Engineer: The target is an archaeal DUF309 domain-containing protein: MPPSAQPLSADEEAALEEGCALFDEGKFWHAHESWEDLWNDLKRRSAASNEILLIQGLIQTAALLLHHQRKNRGGVEKQWAKLKPKLDGWTTAWGLDIATHFTVIQSYAEDAGEWTLRAEHHQLPRA
The starting nanobody, numbered sequentially, is: QVQLQESGGGLVQSGGSLRLSCAASRNLGSKYDFGWYRQAPGNQRELVASINSDGITNYVDSVKGRFTISRDIAENTVYLQMNSLNPEDTAVYYCKGARRFKSYSLEYWGKGTQVTVSS

The predicted pose of the binder on its target:
Amino acid sequence: MPPSAQPLSADEEAALEEGCALFDEGKFWHAHESWEDLWNDLKRRSAASNEILLIQGLIQTAALLLHHQRKNRGGVEKQWAKLKPKLDGWTTAWGLDIATHFTVIQSYAEDAGEWTLRAEHHQLPRA
Amino acid sequence: QVQLQESGGGLVQSGGSLRLSCAASRNLGSKYDFGWYRQAPGNQRELVASINSDGITNYVDSVKGRFTISRDIAENTVYLQMNSLNPEDTAVYYCKGARRFKSYSLEYWGKGTQVTVSS
């Protein structure tokens, strides 16, 4: 059965949305930093383990795309290995289509070495 | 990107009051600092009032006791209550929102709203 996520607080939702807006602009490093605030908030309030892993995985998708832009194959491969067990199995969470996002990120991981995809043109899928 | 939109400006008689609003285009939460600034023709833009993420307020001496900055986090809106207005308060008033991160900062400005205080 797919996992489910609890609603975020107003501050947590703001950090998620800010990171999503930055991600959609191709500013993956900035999205990474905004989502780290959400990650820290979830840890501080002892949110469910799968939710803490979910935001970690989202952070790692931004890091993967940054490495892809820099044509850093090793970085792409390392981020994929870390994020895969965190995101695999989700459908939707927090208004995001995690399953579709995971599939898109997988295509970037498979593109490492070929460098045919352009990360700055992708929008983070919404549910 | 965040858009800040000011409203509530206009023409008012000396001694009167206005309430300015600054609405953000998305949820900014509680971690932003906000300020109201004003600029009269020929002058530099100057800070009038600020409210930080902890809710601590500061005011320039010329408005203390007359102006009050406040924030409604749930409505994503910052206010400036302006009482006992005088002609020297005539200016375009701008809202600023800002937040620092470890390696960068975000800063947003509104387009401004005119406040005119007649004698």
């Amino acid at each position: 059965m797919p996992p489910s996520a609890q609603p975020l607080s107003a501050d947590e939702e703001a950090a998620l949305e800010e990171g999503c807006a930055l991600f959609d602009e191709g500013k993956f490093w900035h999205a990474h930093e905004s989502w780290e605030d959400l990650w820290n908030d979830l840890k501080r309030r002892s949110a469910a383990s799968n939710e803490i892993l979910l935001i970690q995985g989202l952070i790692q998708t931004a890091a993967l795309l940054l490495h892809h832009q820099r044509k850093n194959r090793g970085g792409v491969e390392k981020q994929w290995a870390k994020l895969k067990p965190k995101l695999d199995g989700w459908t939707t969470a927090w208004g995001l289509d995690i399953a579709t996002h995971f599939t898109v990120i997988q295509s970037y991981a498979e593109d490492a070495g070929e460098w045919t995809l352009r990360a700055e043109h992708h929008q983070l899928p919404r549910a | 990107q965040v858009q800040l939109q000011e409203s509530g400006g206009g023409l008012v008689q000396s001694g009167g009051s206005l309430r300015l609003s600054c609405a953000a285009s998305r949820n900014l939460g509680s971690k932003y600092d906000f300020g109201w600034y004003r600029q009269a023709p020929g002058n530099q833009r100057e800070l009038v009032a600020s409210i930080n993420s902890d809710g601590i307020t500061n005011y320039v001496d010329s408005v203390k006791g007359r102006f009050t900055i406040s924030r409604d986090i749930a409505e994503n809106t910052v206010y400036l209550q302006m009482n006992s207005l005088n002609p020297e308060d005539t200016a375009v008033y701008y809202c600023k929102g800002a937040r620092r991160f470890k390696s960068y900062s975000l800063e947003y400005w509104g387009k401004g709203t005119q406040v005119t205080v007649s004698s």

Analyst: Every structure and binding outcome here is computed, not measured.

Engineer: Does p.Lys31Arg help or hurt binding?

Analyst: It is predicted to help, and becomes the baseline. In CDR1, arginine keeps lysine's salt bridge to target Asp41, while also packing against Asp37 and hydrogen-bonding to Asp11's backbone. Its broader charged tip probably suits this acidic patch, although binder Tyr104 loses a hydrogen bond to Ser34.

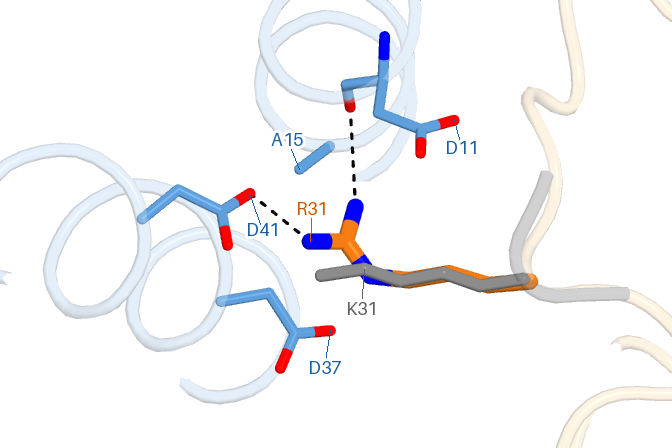
Position 31 with p.Lys31Arg, the old side chain gray, the new orange, and target Asp11, Asp37 and Asp41 blue. Dashes in these pictures mark polar contacts in a single prediction; a bond that most other predictions lack is treated as absent in the text.

Engineer: After p.Arg99Lys + p.Phe101Ser + p.Lys102Ser + p.Tyr104Phe, how well does it bind?

Analyst: Probably far less well. In CDR3, Lys99 preserves the salt bridges to target Glu18 and Asp37. However, Ser101 gives up packing against Glu33, Ser102 makes no lasting contact, and Phe104 lacks the hydroxyl that bonded to His30's backbone. No single mutation can be blamed.

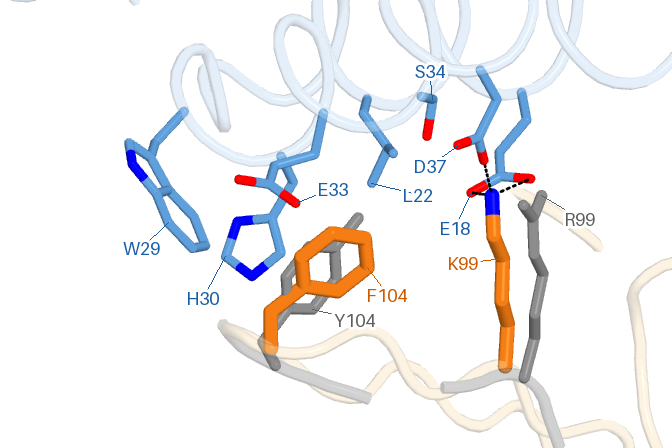
Mutations p.Arg99Lys + p.Tyr104Phe near target Glu18, His30, Glu33 and Asp37.

Engineer: With p.Leu28Phe + p.Phe101Lys + p.Lys102Arg + p.Ser105Thr, does it hold on differently?

Analyst: Yes, it is predicted to hold better, and all four carry into the baseline. Lys101 trades packing on target Glu33 for salt bridges to Glu18 and Asp37. Arg102 packs and bonds with Glu33, which lysine only grazed, and pairs with Glu36. Positions 28 and 105 make little or no contact. Charge pairing plausibly explains the gain, but the credit is shared.

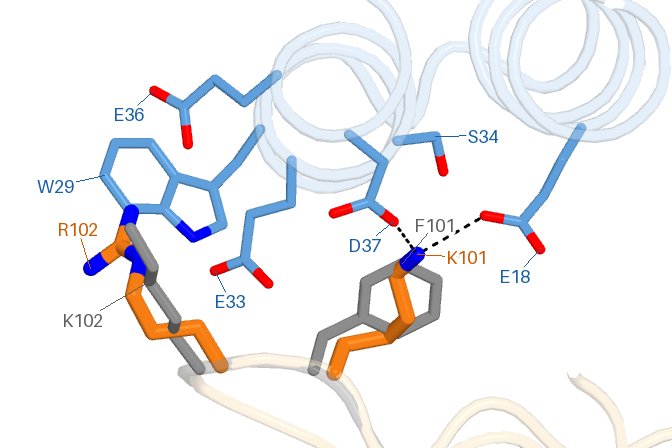
Mutations p.Phe101Lys + p.Lys102Arg near target Glu18, Glu33, Glu36 and Asp37.

Engineer: Does p.Leu106Asn compromise recognition?

Analyst: Yes, in the prediction. CDR3's leucine rests against target Glu18 and Leu22, which asparagine hardly reaches, and binder Arg99 loses its Glu18 salt bridge. This spot seems to favor a hydrophobic side chain.

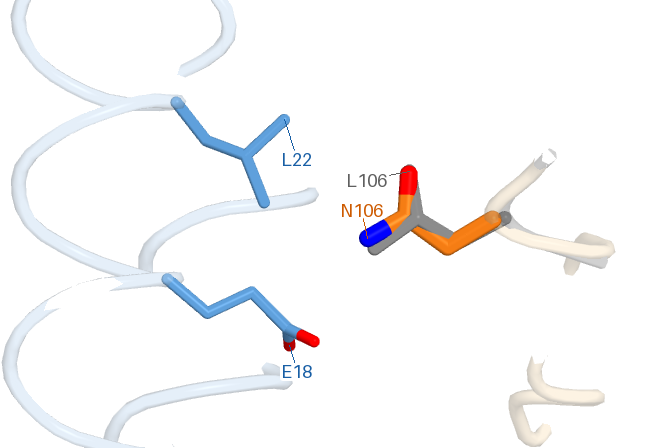
Mutation p.Leu106Asn beside target Glu18 and Leu22.

Engineer: How does p.Phe28Val + p.Gly29Leu + p.Arg102Phe + p.Ser103Thr affect the bound state?

Analyst: It is predicted to be strongly destabilised, with no reliable placement of the binder. Phenylalanine cannot reproduce Arg102's salt bridge to target Glu36, and threonine may disturb Ser103's hydrogen bonds to Trp29 and Glu33. With CDR1 changing too, the cause is unresolved.

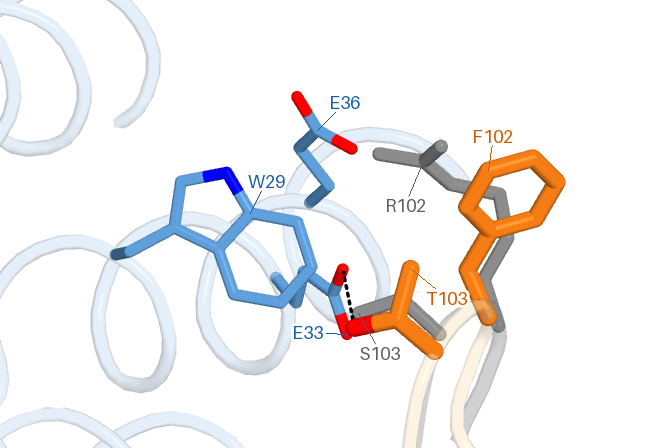
Mutations p.Arg102Phe + p.Ser103Thr near target Trp29, Glu33 and Glu36.

Engineer: Does p.Arg26Gly + p.Arg31Ala + p.Arg102Lys + p.Ser103Gly help or hurt?

Analyst: It hurts predicted binding badly. Position 26 stops packing against target Glu18, while positions 31, 102 and 103 disengage, giving up the Asp41 and Glu36 salt bridges and the hydrogen bonds to Trp29 and Glu33. Both loops appear to lose anchors.

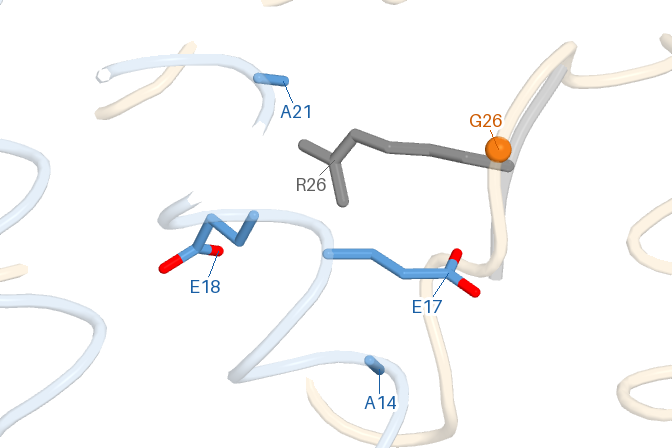
Mutation p.Arg26Gly near target Glu17 and Glu18.

Engineer: How well does p.Lys101Arg + p.Arg102Lys + p.Ser103Asn + p.Tyr108Arg bind?

Analyst: Probably less well than the baseline. Arg101 retains its salt bridges and bonds to target Ser34, while Arg108 pairs with Glu25 but approaches the target's positive Lys27. Lys102 and Asn103 lose their hold around Glu33, so extra positive charge apparently does not compensate.

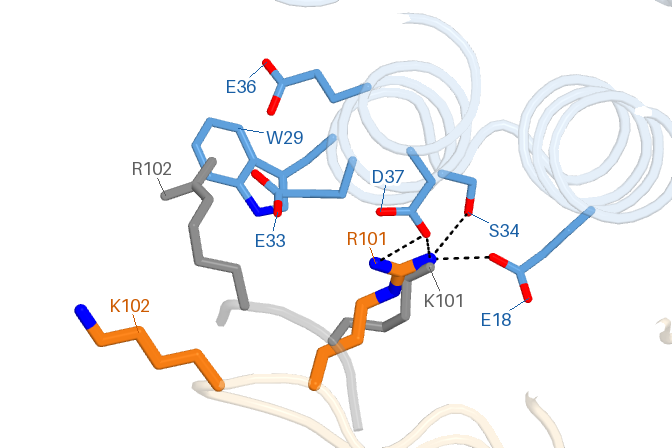
Mutations p.Lys101Arg + p.Arg102Lys near target Glu18, Ser34, Glu36 and Asp37.

Engineer: Does p.Ser30His + p.Arg102Tyr + p.Ser103Glu + p.Tyr104Gln change its hold?

Analyst: Yes, the modelled hold is far weaker, and no dependable complex emerges. Tyr102 cannot form the salt bridge to target Glu36, and Glu103 would put negative charge beside Glu33. Repulsion is plausible, but without a trustworthy structure it remains a guess.

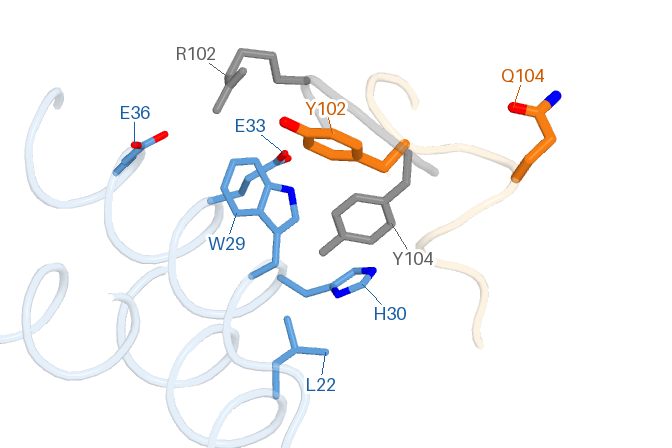
Mutations p.Arg102Tyr + p.Tyr104Gln laid onto the baseline pose, near target His30, Glu33 and Glu36.

Engineer: Does p.Tyr104His compromise recognition?

Analyst: No, predicted recognition is about the same, and the baseline keeps tyrosine. Histidine preserves packing against target His30 and Glu33 and hydrogen-bonds to Glu33, while binder Arg102 loses its backbone bond there. Either ring seems to fit.

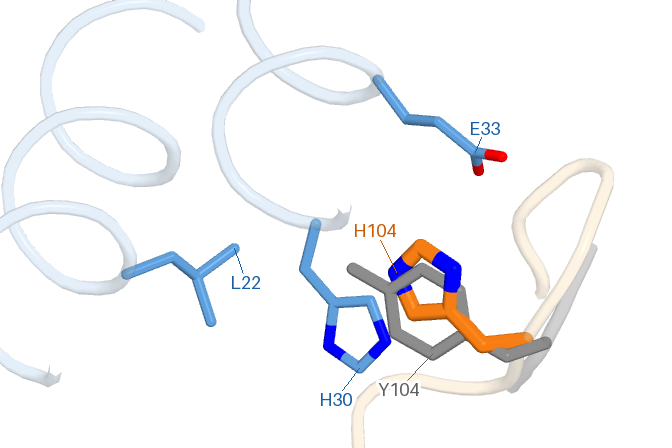
Mutation p.Tyr104His beside target His30 and Glu33.

Engineer: What does p.Gly29Ala + p.Ser30Arg + p.Arg31Tyr + p.Tyr104Asn do to the bound state?

Analyst: It is predicted to be greatly destabilised, leaving the binder's position uncertain. The design replaces the residues that hydrogen-bond to target Asp11, removes the charge facing Asp41, and drops the ring against His30. Any of these could matter.

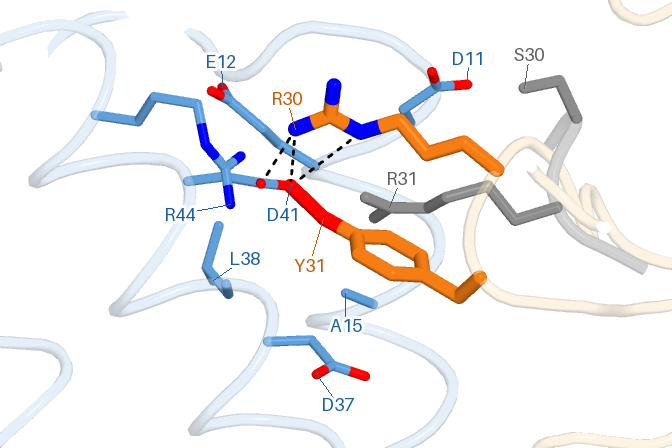
Mutations p.Ser30Arg + p.Arg31Tyr near target Asp11, Asp37 and Asp41.

Engineer: Does p.Tyr108Phe help or hurt?

Analyst: It is predicted to hurt. This CDR3 tyrosine only brushes target Leu22, and phenylalanine makes no stable contact. Binder Asn27 loses its bond to Glu13, and Arg99 its bridge to Glu18, but the local contacts do not explain why the hydroxyl matters.

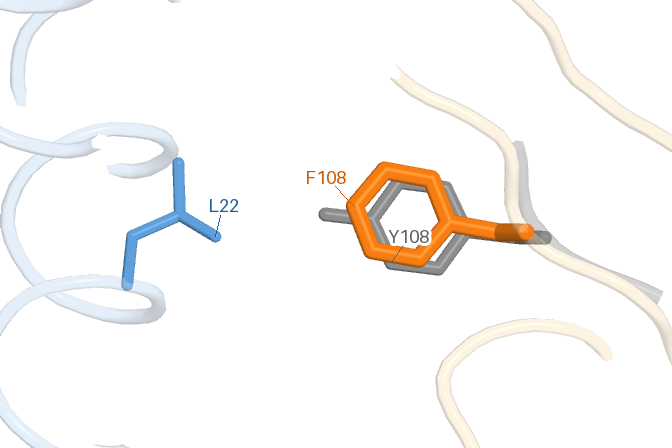
Mutation p.Tyr108Phe near target Leu22.

Engineer: After p.Ser30His alone, how well does it bind?

Analyst: Probably less well. Histidine keeps serine's hydrogen bonds to target Asp11 and adds packing, yet binder Asn27 loses its bond to Glu13 and Arg102 its backbone bond to Glu33. The larger side chain may subtly change how the loops sit.

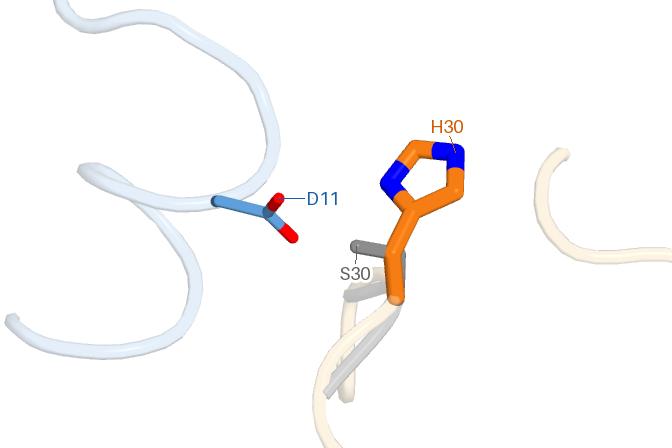
Mutation p.Ser30His beside target Asp11.

Engineer: Does p.Asn27Tyr hold on any differently?

Analyst: Not really, by prediction, so asparagine stays. Its CDR1 hydrogen bonds to target Ala10, Glu13 and Glu17 give way to ring packing on Ala10 and Ala14, apparently an even trade. Binder Arg99 loses its Glu18 bridge here too, so that loss alone need not weaken a design.

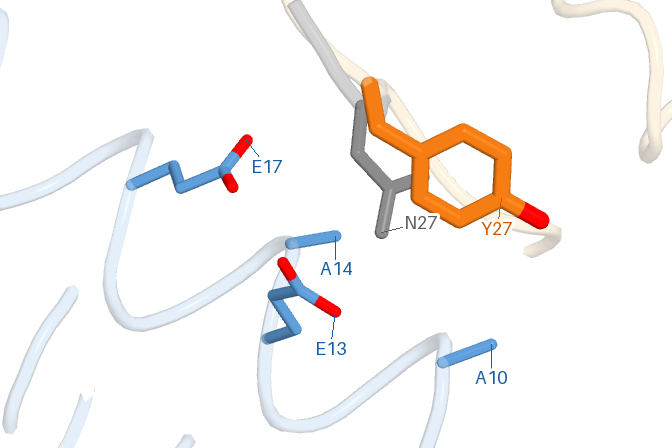
Mutation p.Asn27Tyr near target Ala10, Glu13, Ala14 and Glu17.

Engineer: Does p.Gly29Leu alone compromise recognition?

Analyst: Yes, severely in the prediction. Glycine lies lightly against target Asp11 and Ala14, whereas leucine makes no lasting contact and the binder shifts. Binder Asn27 loses its bonds to Ala10 and Glu13, and Arg26 leaves Glu18 and nears the target's like-charged Arg126. CDR1 may need glycine's small size or backbone freedom.

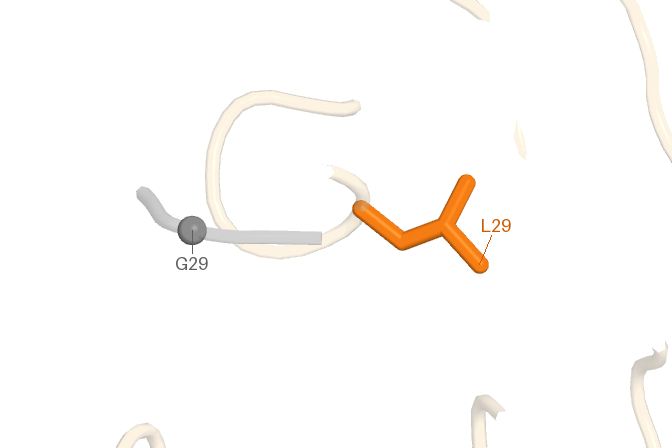
Mutation p.Gly29Leu, with the old binder laid onto the new pose and no target residue close enough to draw.

Engineer: How does p.Gly29Tyr affect the bound state?

Analyst: It is predicted to be strongly destabilised. Tyrosine does pack against target Asp11 and Ala14, but binder Arg26 and Asn27 lose the same contacts as with leucine. Bulk here seems to unseat neighboring residues even when it makes contacts of its own.

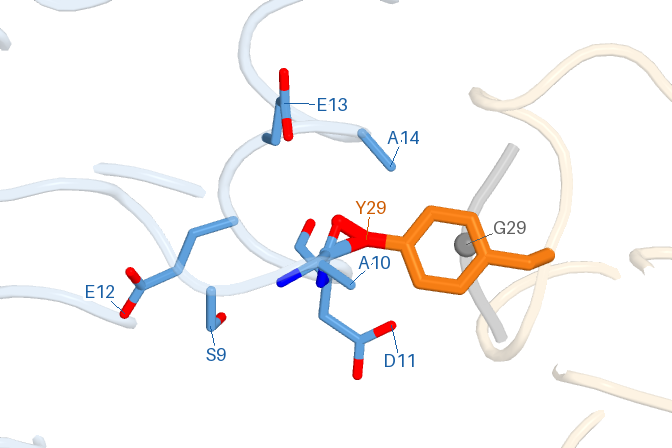
Mutation p.Gly29Tyr beside target Asp11 and Ala14.

Engineer: Does p.Tyr32Arg help or hurt?

Analyst: It hurts predicted binding greatly. This CDR1 position swaps a hydrogen bond to target Glu18 for a salt bridge, while binder Arg99 loses its own bridge there and Asn27 its bond to Glu13. With Arg99 and Lys101 already serving Glu18, another positive charge may crowd the site, or the ring may support the loop.

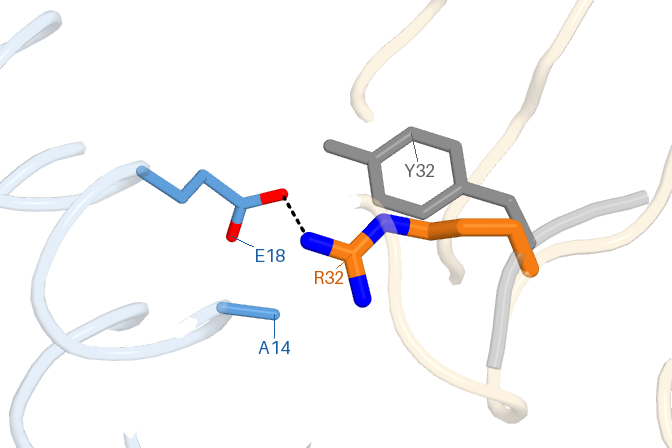
Mutation p.Tyr32Arg near target Ala14 and Glu18.

Engineer: How well does p.Arg31Lys + p.Arg100Lys + p.Lys101Leu + p.Arg102Lys bind?

Analyst: Probably far less well, and no credible binding arrangement is found. Leu101 cannot form salt bridges to target Glu18 and Asp37, and positions 31 and 102 revert to lysines, which made fewer contacts earlier. Arg100 had no lasting target contact. The individual effects cannot be separated.

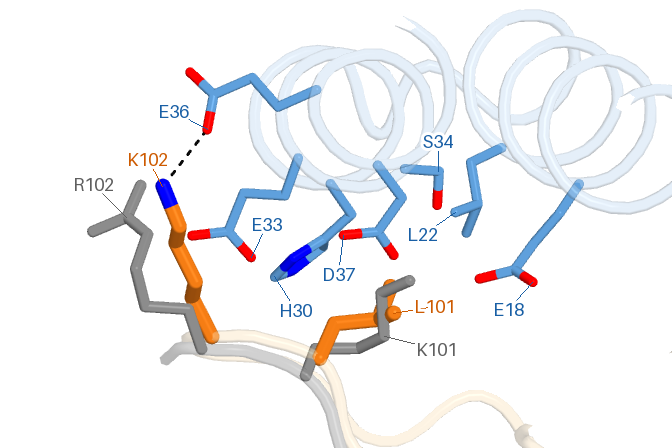
Mutations p.Lys101Leu + p.Arg102Lys near target Glu18, Glu33, Glu36 and Asp37.

Engineer: Which design is best overall?

Analyst: The baseline carrying p.Leu28Phe + p.Lys31Arg + p.Phe101Lys + p.Lys102Arg + p.Ser105Thr, with a confidently modelled interface and far better predicted binding than the start: QVQLQESGGGLVQSGGSLRLSCAASRNFGSRYDFGWYRQAPGNQRELVASINSDGITNYVDSVKGRFTISRDIAENTVYLQMNSLNPEDTAVYYCKGARRKRSYTLEYWGKGTQVTVSS

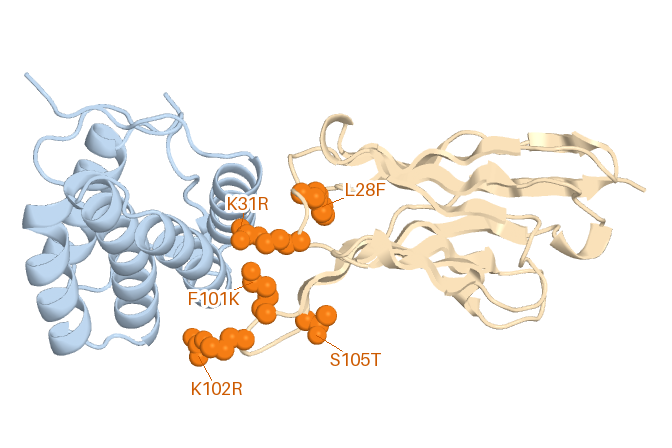
The final complex, target pale blue and binder pale orange, with side chains that differ from the start as orange spheres.

Engineer: What does this target want from a binder?

Analyst: The predictions favor well-placed positive charges against its acidic helices: binder Arg31 facing Asp41, Arg99 and Lys101 facing Glu18 and Asp37, and Arg102 facing Glu36. Of these, only Arg31 was tested alone.

They also favor small hydrogen-bonding serines at binder position 30, beside target Asp11, and at 103, beside Trp29 and Glu33, though 103 only changed in combinations. Position 104 accepts tyrosine or histidine against target His30, position 106 prefers leucine against Leu22, and position 27 accepts asparagine or tyrosine.

They disfavor bulk at binder Gly29, arginine in place of Tyr32, removing Tyr108's hydroxyl, and changing Arg102 and Ser103 together. A new contact appears worthwhile only when the rest of the interface can accommodate it.